# Substitutions in a minibinder against a CopC domain-containing protein

The starting design is a 63-residue minibinder whose two helices and connecting loop rest against loops and strands of its target, a CopC domain-containing protein from an Actinomycetes bacterium. All structures here are predictions, and changes in binding are computed from them rather than measured.

Target sequence: MKARGKIWFTLSVLIAFQLSINPASAHSRLVNSIPSSNQIVKSHIHSVTLNFNEKILVLENETPNKIQVIQISSGKSKSGKLTVAKSQVKLQFSNPLDKGKYQVKYRVVSEDGHPVQGSYFFSVK

Starting design: QQQQQQQALEQLIRRLMIYLRPLREMRRRRQAGEAPDPDDDWNVEELEQRAERRLRRLLAALQ

Co-folded model of the target and the binder:
Amino acid sequence: MKARGKIWFTLSVLIAFQLSINPASAHSRLVNSIPSSNQIVKSHIHSVTLNFNEKILVLENETPNKIQVIQISSGKSKSGKLTVAKSQVKLQFSNPLDKGKYQVKYRVVSEDGHPVQGSYFFSVK
Amino acid sequence: QQQQQQQALEQLIRRLMIYLRPLREMRRRRQAGEAPDPDDDWNVEELEQRAERRLRRLLAALQ
């Protein structure tokens, strides 16, 4: 007879309790993007734009907000200049994206401290 | 002049604390045994450590 099951049950209950005290702030989300999820676009894409339902935190000399655009075929990230205007975050590239499939990964922080993160795909023809 | 610099420092500290809140929460969840989200592979620990060091420096400068 072992007490290991009782310890596991107590730990699981504590973890579940922490998760169940989740405020409604889970409504922070990406509203739309350009290019949109699963969109197939012609060449000459110079930027990715993400629109959120909350204002996005700006903090100099820190990186509260990040957008990665990853070319699936190479696994390489495309670098660019990130700007924030209220609820919009834009990544502007120096050169248009090559043809291919891309994953956009994002993590931003609202002005109220709510993290919003996720990923989606689009393709350039 | 000196009051304006102190007010700007205090505003920066407030914004930095807003940024740190989700980073500290993520650390607490991982210390409690939550598995990281596979889609969330950002280096949150390094970001928190850098911001914590900056906060300590700014608080010391406020005195």
């Amino acid at each position: 007879m072992k007490a290991r099951g009782k310890i596991w049950f107590t730990l699981s209950v504590l973890i579940a309790f922490q998760l169940s005290i989740n405020p409604a702030s889970a409504h922070s989300r990406l509203v739309n993007s350009i290019p949109s999820s699963n969109q197939i676009v012609k060449s000459h894409i110079h930027s990715v734009t993400l629109n959120f339902n909350e204002k996005i935190l700006v903090l100099e000399n820190e990186t509260p907000n990040k957008i990665q655009v990853i070319q699936i075929s190479s696994g390489k990230s495309k670098s660019g200049k990130l700007t924030v205007a209220k609820s919009q975050v834009k990544l502007q590239f120096s050169n248009p994206l090559d043809k291919g499939k891309y994953q956009v990964k994002y993590r931003v922080v609202s002005e109220d401290g709510h993290p919003v993160q996720g990923s989606y795909f689009f393709s350039v023809k | 002049q000196q009051q304006q610099q102190q007010q700007a420092l205090e505003q920066l500290i407030r914004r930095l604390m807003i940024y740190l809140r989700p980073l500290r929460e993520m650390r607490r969840r991982r210390q409690a045994g939550e598995a990281p989200d596979p889609d969330d592979d950002w280096n949150v620990e390094e970001l928190e450590q850098r911001a914590e060091r900056r906060l300590r420096r700014l608080l010391a400068a406020l005195q």

From the binder's first helix, L16, I18 and Y19 cover a target loop running from L57 to P64, while R21 reaches target D112 and P22 lies on target V109 and P115. In the binder's loop, D40 and W42 meet target R107. From the second helix, R50 and R54 form salt bridges with target E62.

Each candidate carries substitutions in the binder and is compared with the baseline, the best design so far.

## L16->K, E34->F, R50->N, R54->H

Q: Binder L16 lies on target L59 and E62, both arginines pair with E62, and binder E34 has no lasting contact. What follows from replacing them?

A: The candidate is expected to reduce affinity and cannot be placed reliably. Putting a charge beside target L59 while removing salt bridges may be responsible.

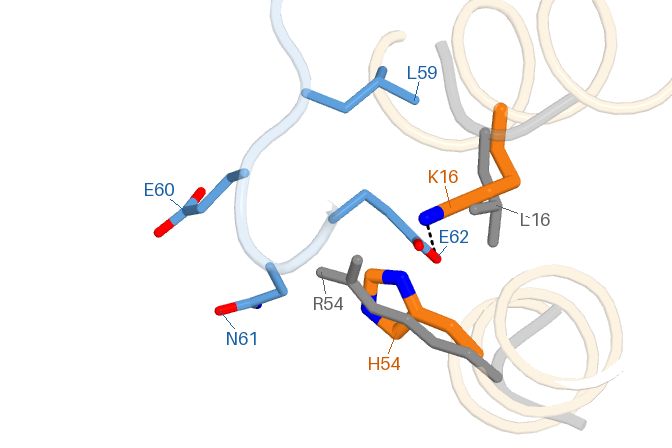
R54->H and L16->K near target L59, E60 and E62, with old side chains gray, new ones orange and target residues blue. The close-ups each come from a single predicted structure, whose polar contacts are dashed; the text goes by what most predictions agree on, which may be fewer bonds.

## L12->V, Y19->L, M26->E, W42->Q

Q: Binder Y19 covers target L59, E62, T63 and P64, and W42 meets target K66, Y106 and R107. Binder L12 grazes the target, while M26 stands clear. How does this set fare?

A: The calculation strongly disfavors it, and no dependable pose emerges. Losing both aromatic rings probably removes much of the packing surface.

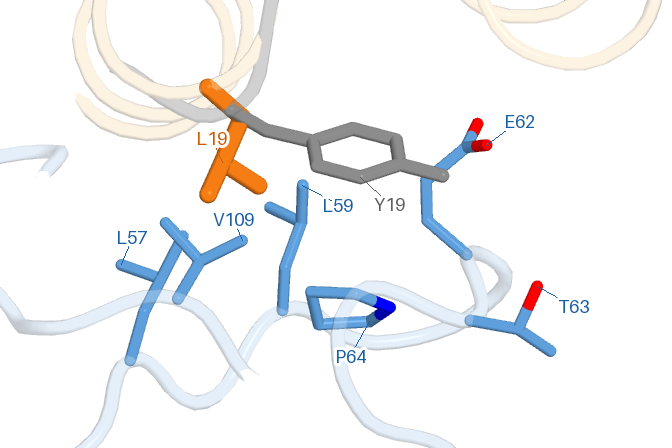
Y19->L on the baseline pose, near target L59, E62 and P64.

## Y19->A, D39->N, V44->R, L47->A

Q: Binder Y19 also hydrogen-bonds to the backbone of target T63, while D39, V44 and L47 brush target K105, R107 and T63, respectively. What is predicted?

A: Affinity is expected to fall sharply, with the placement uncertain. Alanine likely leaves the tyrosine's space unfilled, though the other substitutions may contribute.

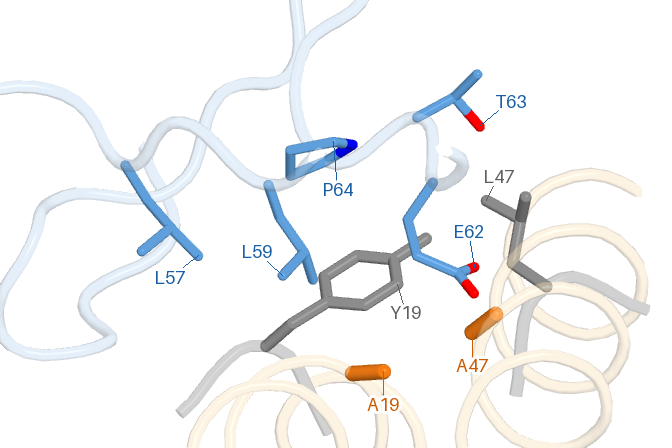
Y19->A and L47->A on the baseline pose, near target L59, T63 and P64.

## D41->E, R50->L

Q: Binder D41 has no regular partner, whereas R50 pairs with target E62. What do these substitutions do?

A: They are strongly disfavored, leaving no trustworthy pose. Leucine cannot form the salt bridge, but the longer acid at position 41 could also matter.

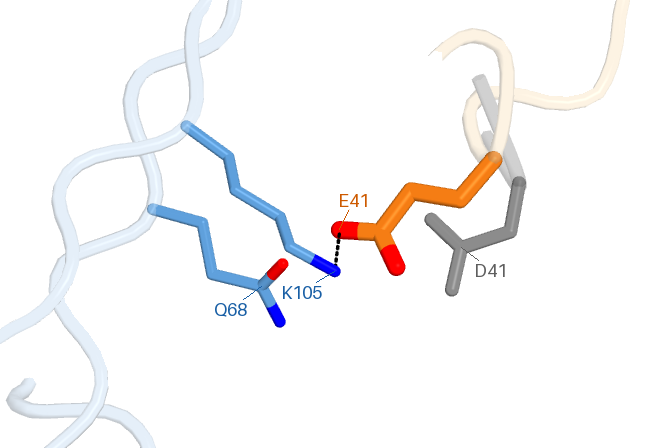
D41->E near target Q68 and K105.

## L16->I, A32->M, D41->G, R54->E

Q: Binder L16 contacts target L59 and E62, and R54 engages target E62 and the E60 backbone. Binder A32 and D41 lack stable contacts. Which way does the prediction move?

A: A large reduction in affinity is expected. The geometry is unresolved, but a glutamate facing target E62 plausibly turns attraction into repulsion.

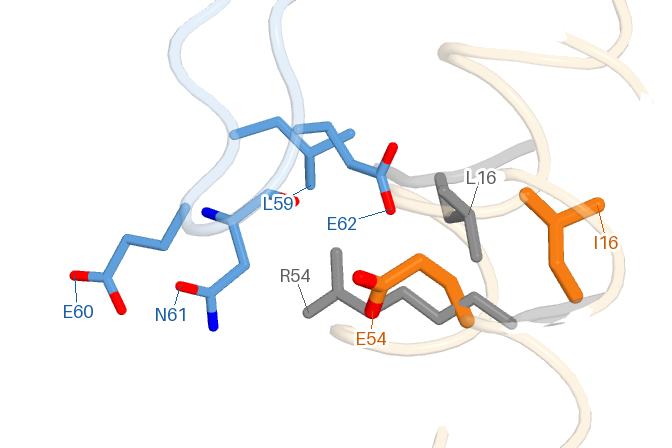
R54->E and L16->I on the baseline pose, near target L59, E60 and E62.

## I18->T, R29->A, D40->P, A51->V

Q: Binder I18 rests on target L57, D40 pairs with target R107, A51 skims target E62, and R29 is free. How does this candidate compare?

A: It is heavily disfavored and finds no convincing placement. Threonine offers less nonpolar surface, and proline may distort the binder's loop as well as removing its charge at that position.

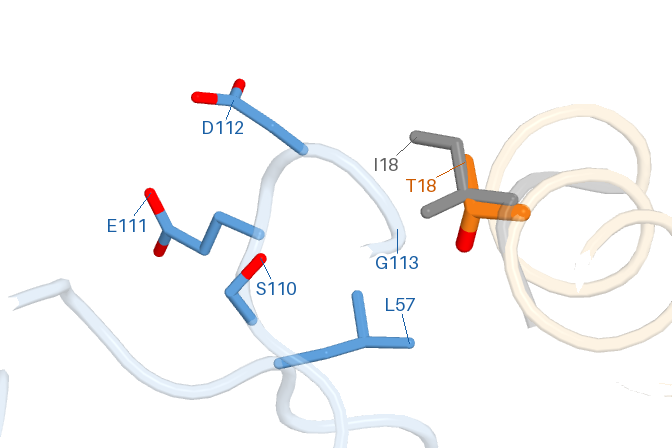
I18->T on the baseline pose, near target L57 and D112.

## L16->M, R21->H, E34->A, A51->N

Q: Binder R21 hydrogen-bonds to the backbone of target D112, and L16 lies on target L59 and E62. Binder A51 and E34 make little or no contact. What happens?

A: The substitutions are expected to reduce affinity greatly, and the pose is in doubt. Histidine may be too short to reach the backbone as arginine does.

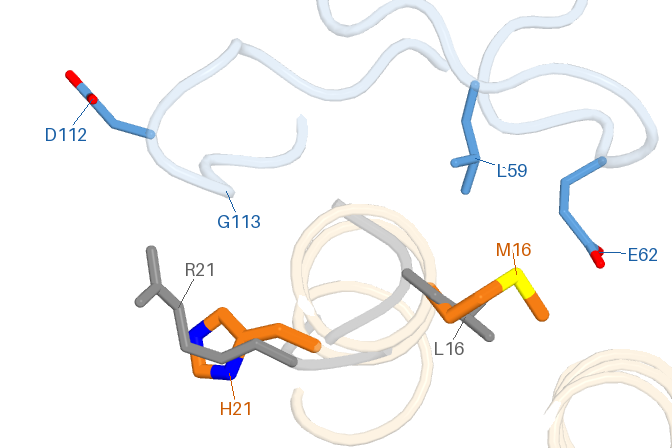
L16->M and R21->H on the baseline pose, near target L59 and D112.

## L16->F, R21->F, D40->E, R54->L

Q: The outgoing residues contact target L59, D112, R107 and E62, respectively. How does a more hydrophobic set do?

A: The calculation disfavors it by a wide margin, without a reliable pose. Nonpolar side chains at 21 and 54 cannot donate hydrogen bonds, and the new rings may crowd the interface.

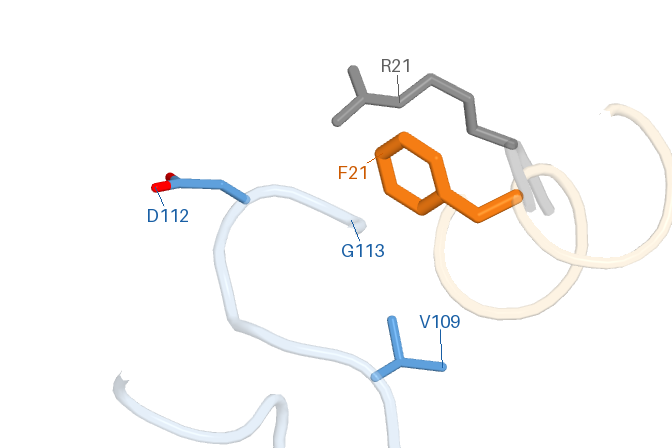
R21->F on the baseline pose, near target V109, D112 and G113.

## Q11->R, P38->I

Q: Neither Q11 in the binder's first helix nor P38 in its loop consistently touches the target. What comes of changing them?

A: The pair is expected to enhance affinity and becomes the baseline. Binder I38 now rests on target Q117 and R11 stays free, while binder I18 and P22 ease away from target L57 and V109. Isoleucine probably extends the interface along the strand, although its effect is not isolated.

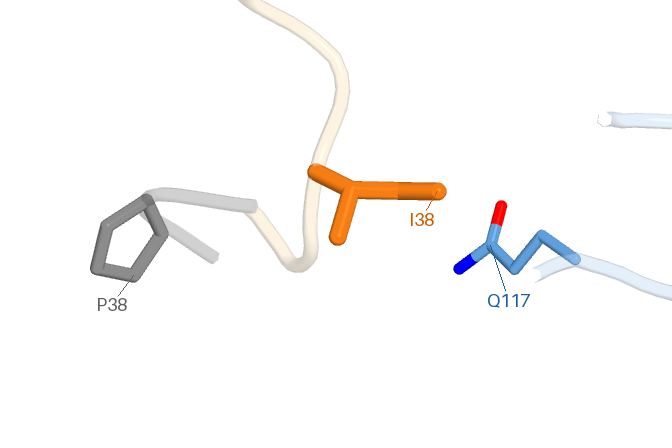
P38->I beside target Q117, with the old binder laid onto the new pose.

## L12->E, I18->V

Q: Binder L12 grazes target L59, and I18 now only brushes target L57 and E111 to G113. What is the result?

A: This candidate is disfavored. Binder E12 lies against target L59 and E60, hydrogen-bonding to the latter's backbone, and V18 meets target L57. However, binder L16 and Y19 lose their packing on target E62, and binder D41 loses a salt bridge that the baseline makes with target K105. Those losses, with repulsion near target E60, may outweigh the gains.

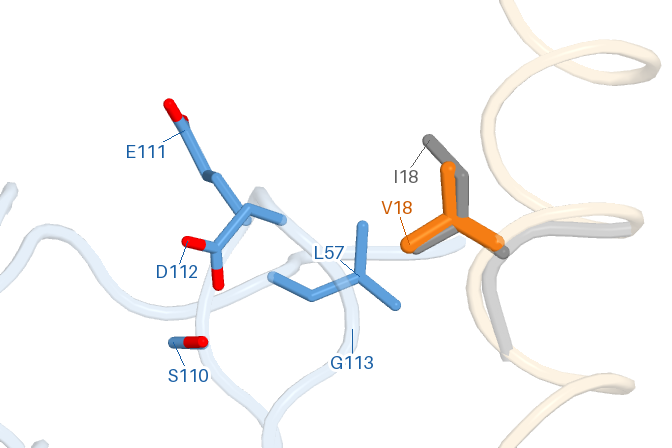
I18->V near target L57, E111 and D112.

## D41->E, A51->N

Q: Binder D41 pairs with target K105, and A51 lightly touches target E62. What does lengthening both do?

A: It is expected to reduce affinity markedly, and no clear pose remains. Each substitution has appeared in another strongly disfavored candidate, so either could be responsible.

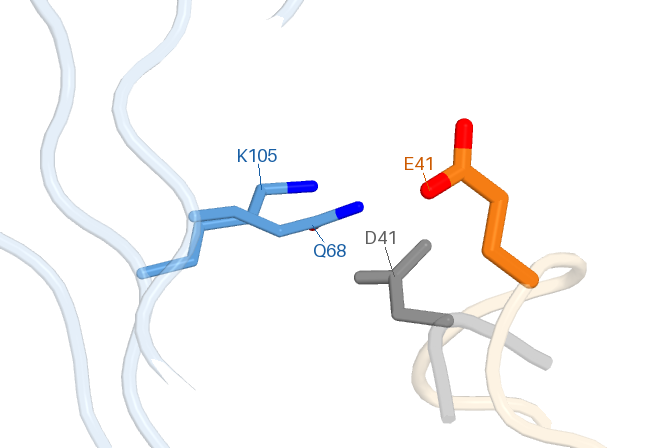
D41->E on the baseline pose, near target Q68 and K105.

## I18->S, Y19->F, P22->T, A51->R

Q: Binder Y19 covers target L59, E62 and P64, and P22 sits on target P115. Binder I18 and A51 make glancing contacts. How is this set judged?

A: It is strongly disfavored, with no secure placement. Removing the tyrosine hydroxyl may matter, as may putting polar groups beside target L57 and P115.

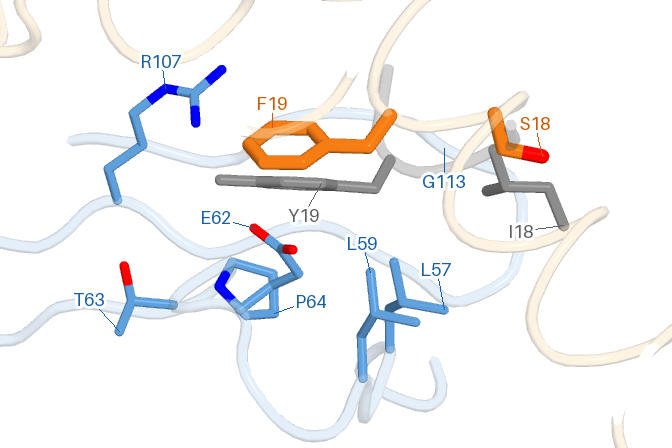
Y19->F and I18->S on the baseline pose, near target L57, L59 and P64.

## Y19->F, R21->Q, L47->F, R54->K

Q: Binder Y19 lies around target L59 and P64, L47 meets target K66, and the arginines hydrogen-bond to the backbones of target D112 and E60. What is expected?

A: Predicted affinity drops steeply, and the new contacts are uncertain. Broadly similar side chains may still lack the shape or reach these sites need.

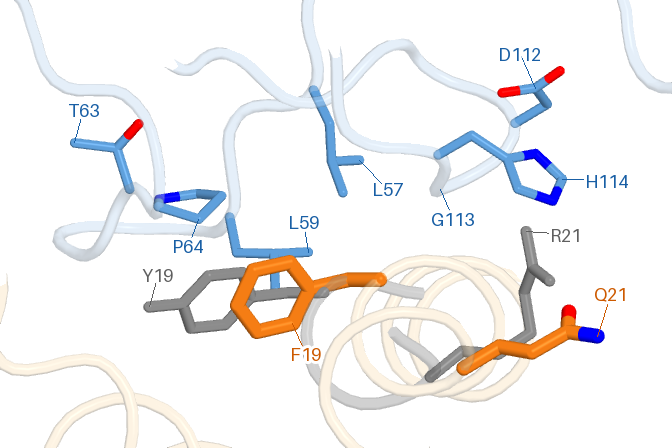
Y19->F and R21->Q near target L59, P64 and D112.

## L12->E, R15->K, Q49->R, R54->Q

Q: Binder L12 and R15 skim the target stretch from L57 to L59, R54 holds target E60 and E62, and Q49 is free. Where does this candidate land?

A: The calculation favors it, making it the baseline. Binder K15 lies on target L57 and L59 and hydrogen-bonds to the V58 backbone. Binder E12 again engages target L59 and the E60 backbone despite the nearby like charge, while Q54 gives up the salt bridge and R49 stays free. Since L12->E also occurs in a disfavored candidate, K15 is a plausible contributor, though unproven.

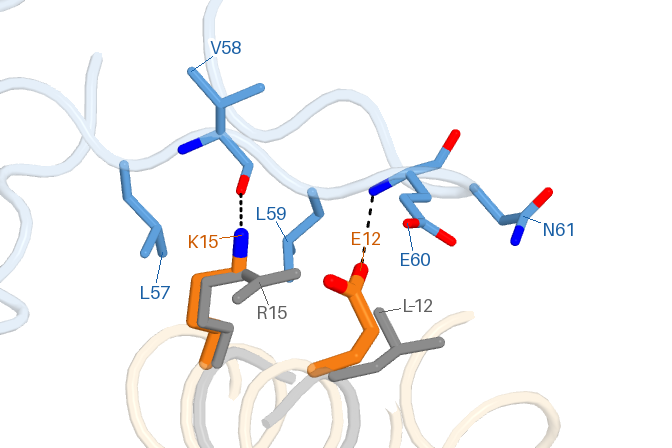
R15->K and L12->E near target L57, V58, L59 and E60.

## K15->H, L47->G, R50->K, A51->G

Q: Binder K15 holds target L57 to L59, whereas L47 only grazes target R107, and R50 and A51 brush target E62. What follows?

A: The set is expected to reduce affinity substantially and yields no credible pose. Glycines may loosen the second helix, and histidine may miss the backbone hydrogen bond.

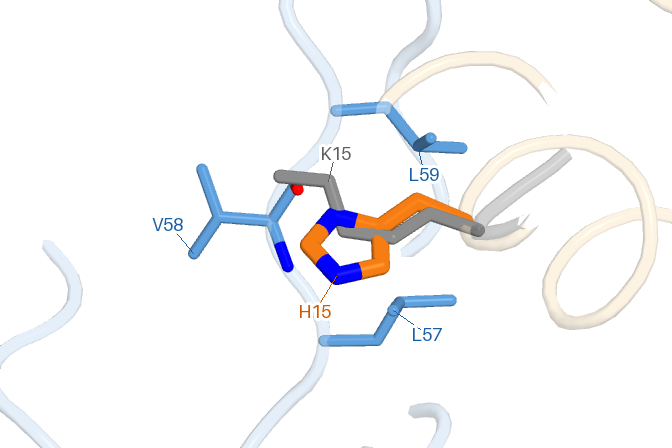
K15->H on the baseline pose, near target L57, V58 and L59.

## I18->V, P22->L, E25->R, E34->L

Q: Binder I18 skims target L57 and S110 to G113, and P22 sits on target V109 and P115. Neither glutamate has a lasting contact. What is the verdict?

A: Enhanced affinity is expected, and all four substitutions enter the baseline. Binder V18 meets target D112, L22 keeps the proline's partners, and R25 and L34 stay free. In the binder's loop, I38 trades target G118 for R107 and P115, and D39 gains a backbone hydrogen bond to target Q117. Replacing proline may steady the helix, and shedding acids may suit this acidic site.

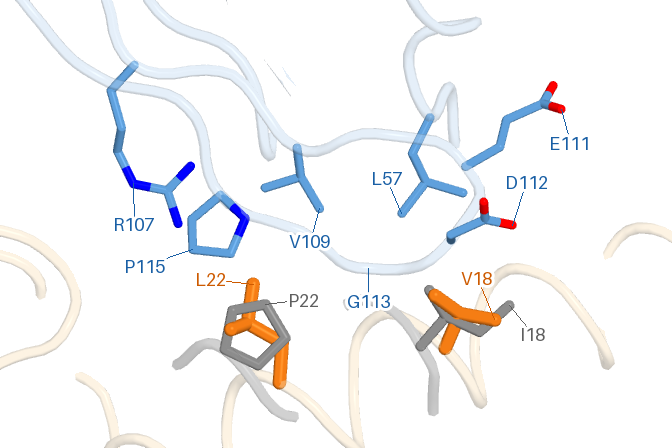
P22->L and I18->V near target V109, D112 and P115.

## L16->I, V18->I, D40->E, W42->R

Q: Binder L16 rests on target L59, V18 on target D112, and W42 on target P64 and R107, the last of which D40 grazes. How do the replacements fare?

A: They are disfavored by the calculation, and the binder shifts. Its I16 keeps target L59, I18 reaches target L57, and E40 pairs with target K66, but R42 holds nothing steadily. Binder E12, L22 and I38 each lose some earlier packing, suggesting that the tryptophan helps seat the whole interface.

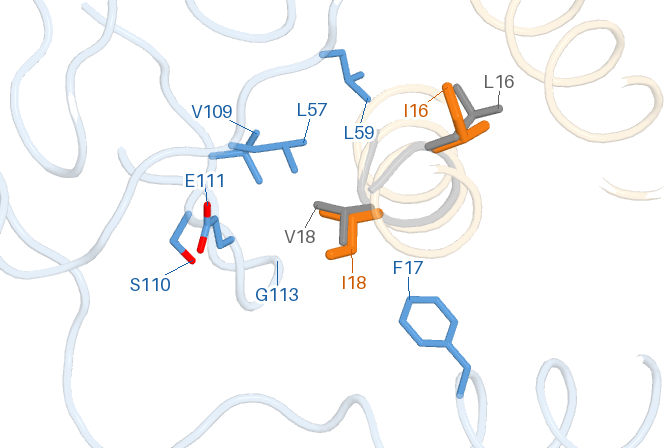
V18->I and L16->I near target L57 and L59, with the old binder laid onto the new pose.

## L9->I, M17->R, M26->I, I38->F

Q: Of these binder residues, only I38 consistently touches the target, at R107, P115 and Q117. What does the calculation show?

A: Predicted affinity is about the same, so the baseline stays. Binder F38 keeps target P115 and Q117 but not R107, and binder D41 gains a salt bridge with target K66. Gains and losses may cancel.

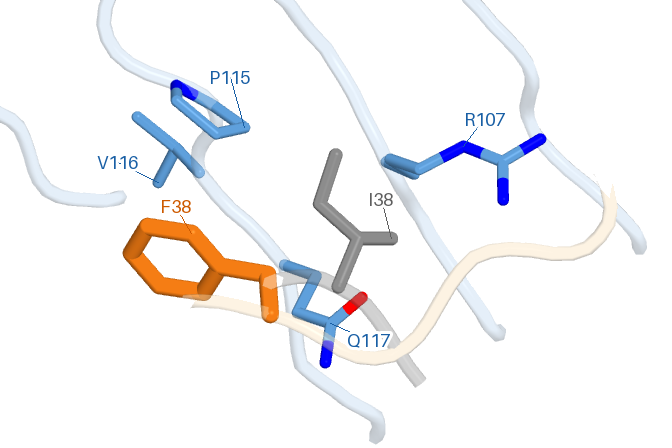
I38->F near target R107, P115 and Q117.

## Q2->T, Q4->E

Q: Both glutamines lie near the binder's amino terminus, without stable target contacts. What is their replacement expected to do?

A: It leaves predicted affinity essentially unchanged and is not carried forward. The new residues are probably too distant to matter.

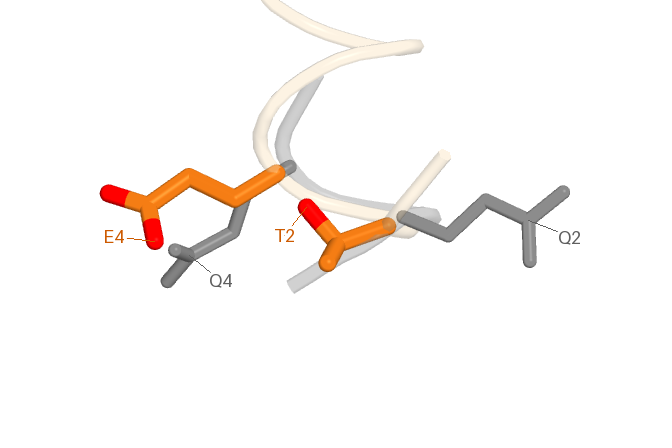
Q2->T and Q4->E, with no target residue close enough to draw.

## The resulting design and the target's preferences

The best design combines Q11->R, L12->E, R15->K, I18->V, P22->L, E25->R, E34->L, P38->I, Q49->R and R54->Q. The calculation strongly favors it over the start and predicts its interface with confidence.

Final design: QQQQQQQALEREIRKLMVYLRLLRRMRRRRQAGLAPDIDDDWNVEELERRAERQLRRLLAALQ

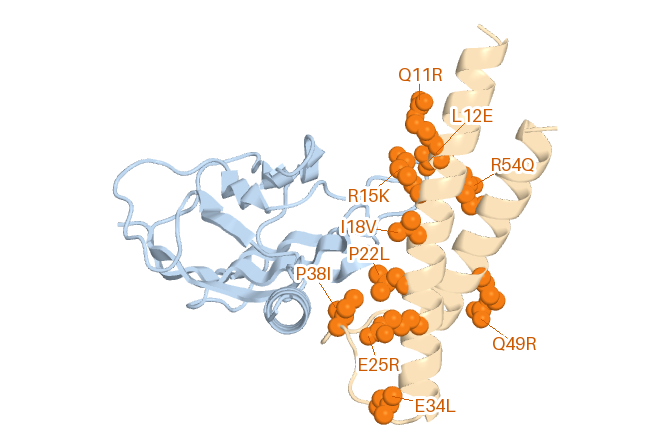
The final complex, with the target pale blue, the binder pale orange and side chains that differ from the start as orange spheres.

The predictions favor nonpolar packing on two target patches. Around target L59 and P64, that means leucine at binder position 16, tyrosine at 19 and tryptophan at 42, which also covers target R107. On the strands bearing target V109, P115 and Q117, it means leucine at binder position 22 and a bulky nonpolar residue, isoleucine or phenylalanine, at 38. Valine at 18 sits nearby, against target D112.

Around this packing, the favored design uses hydrogen bonds involving backbone: binder E12 to target E60, binder K15 to target V58, and binder D39 to target Q117. Binder R50 keeps a salt bridge with target E62, while position 54 can be a neutral glutamine.

The calculation disfavors candidates that replace binder Y19, R21, W42 or R50, put an acid at 54, lengthen D41 or A51, or add glycines to the second helix. Because these substitutions come in groups, each preference remains an inference.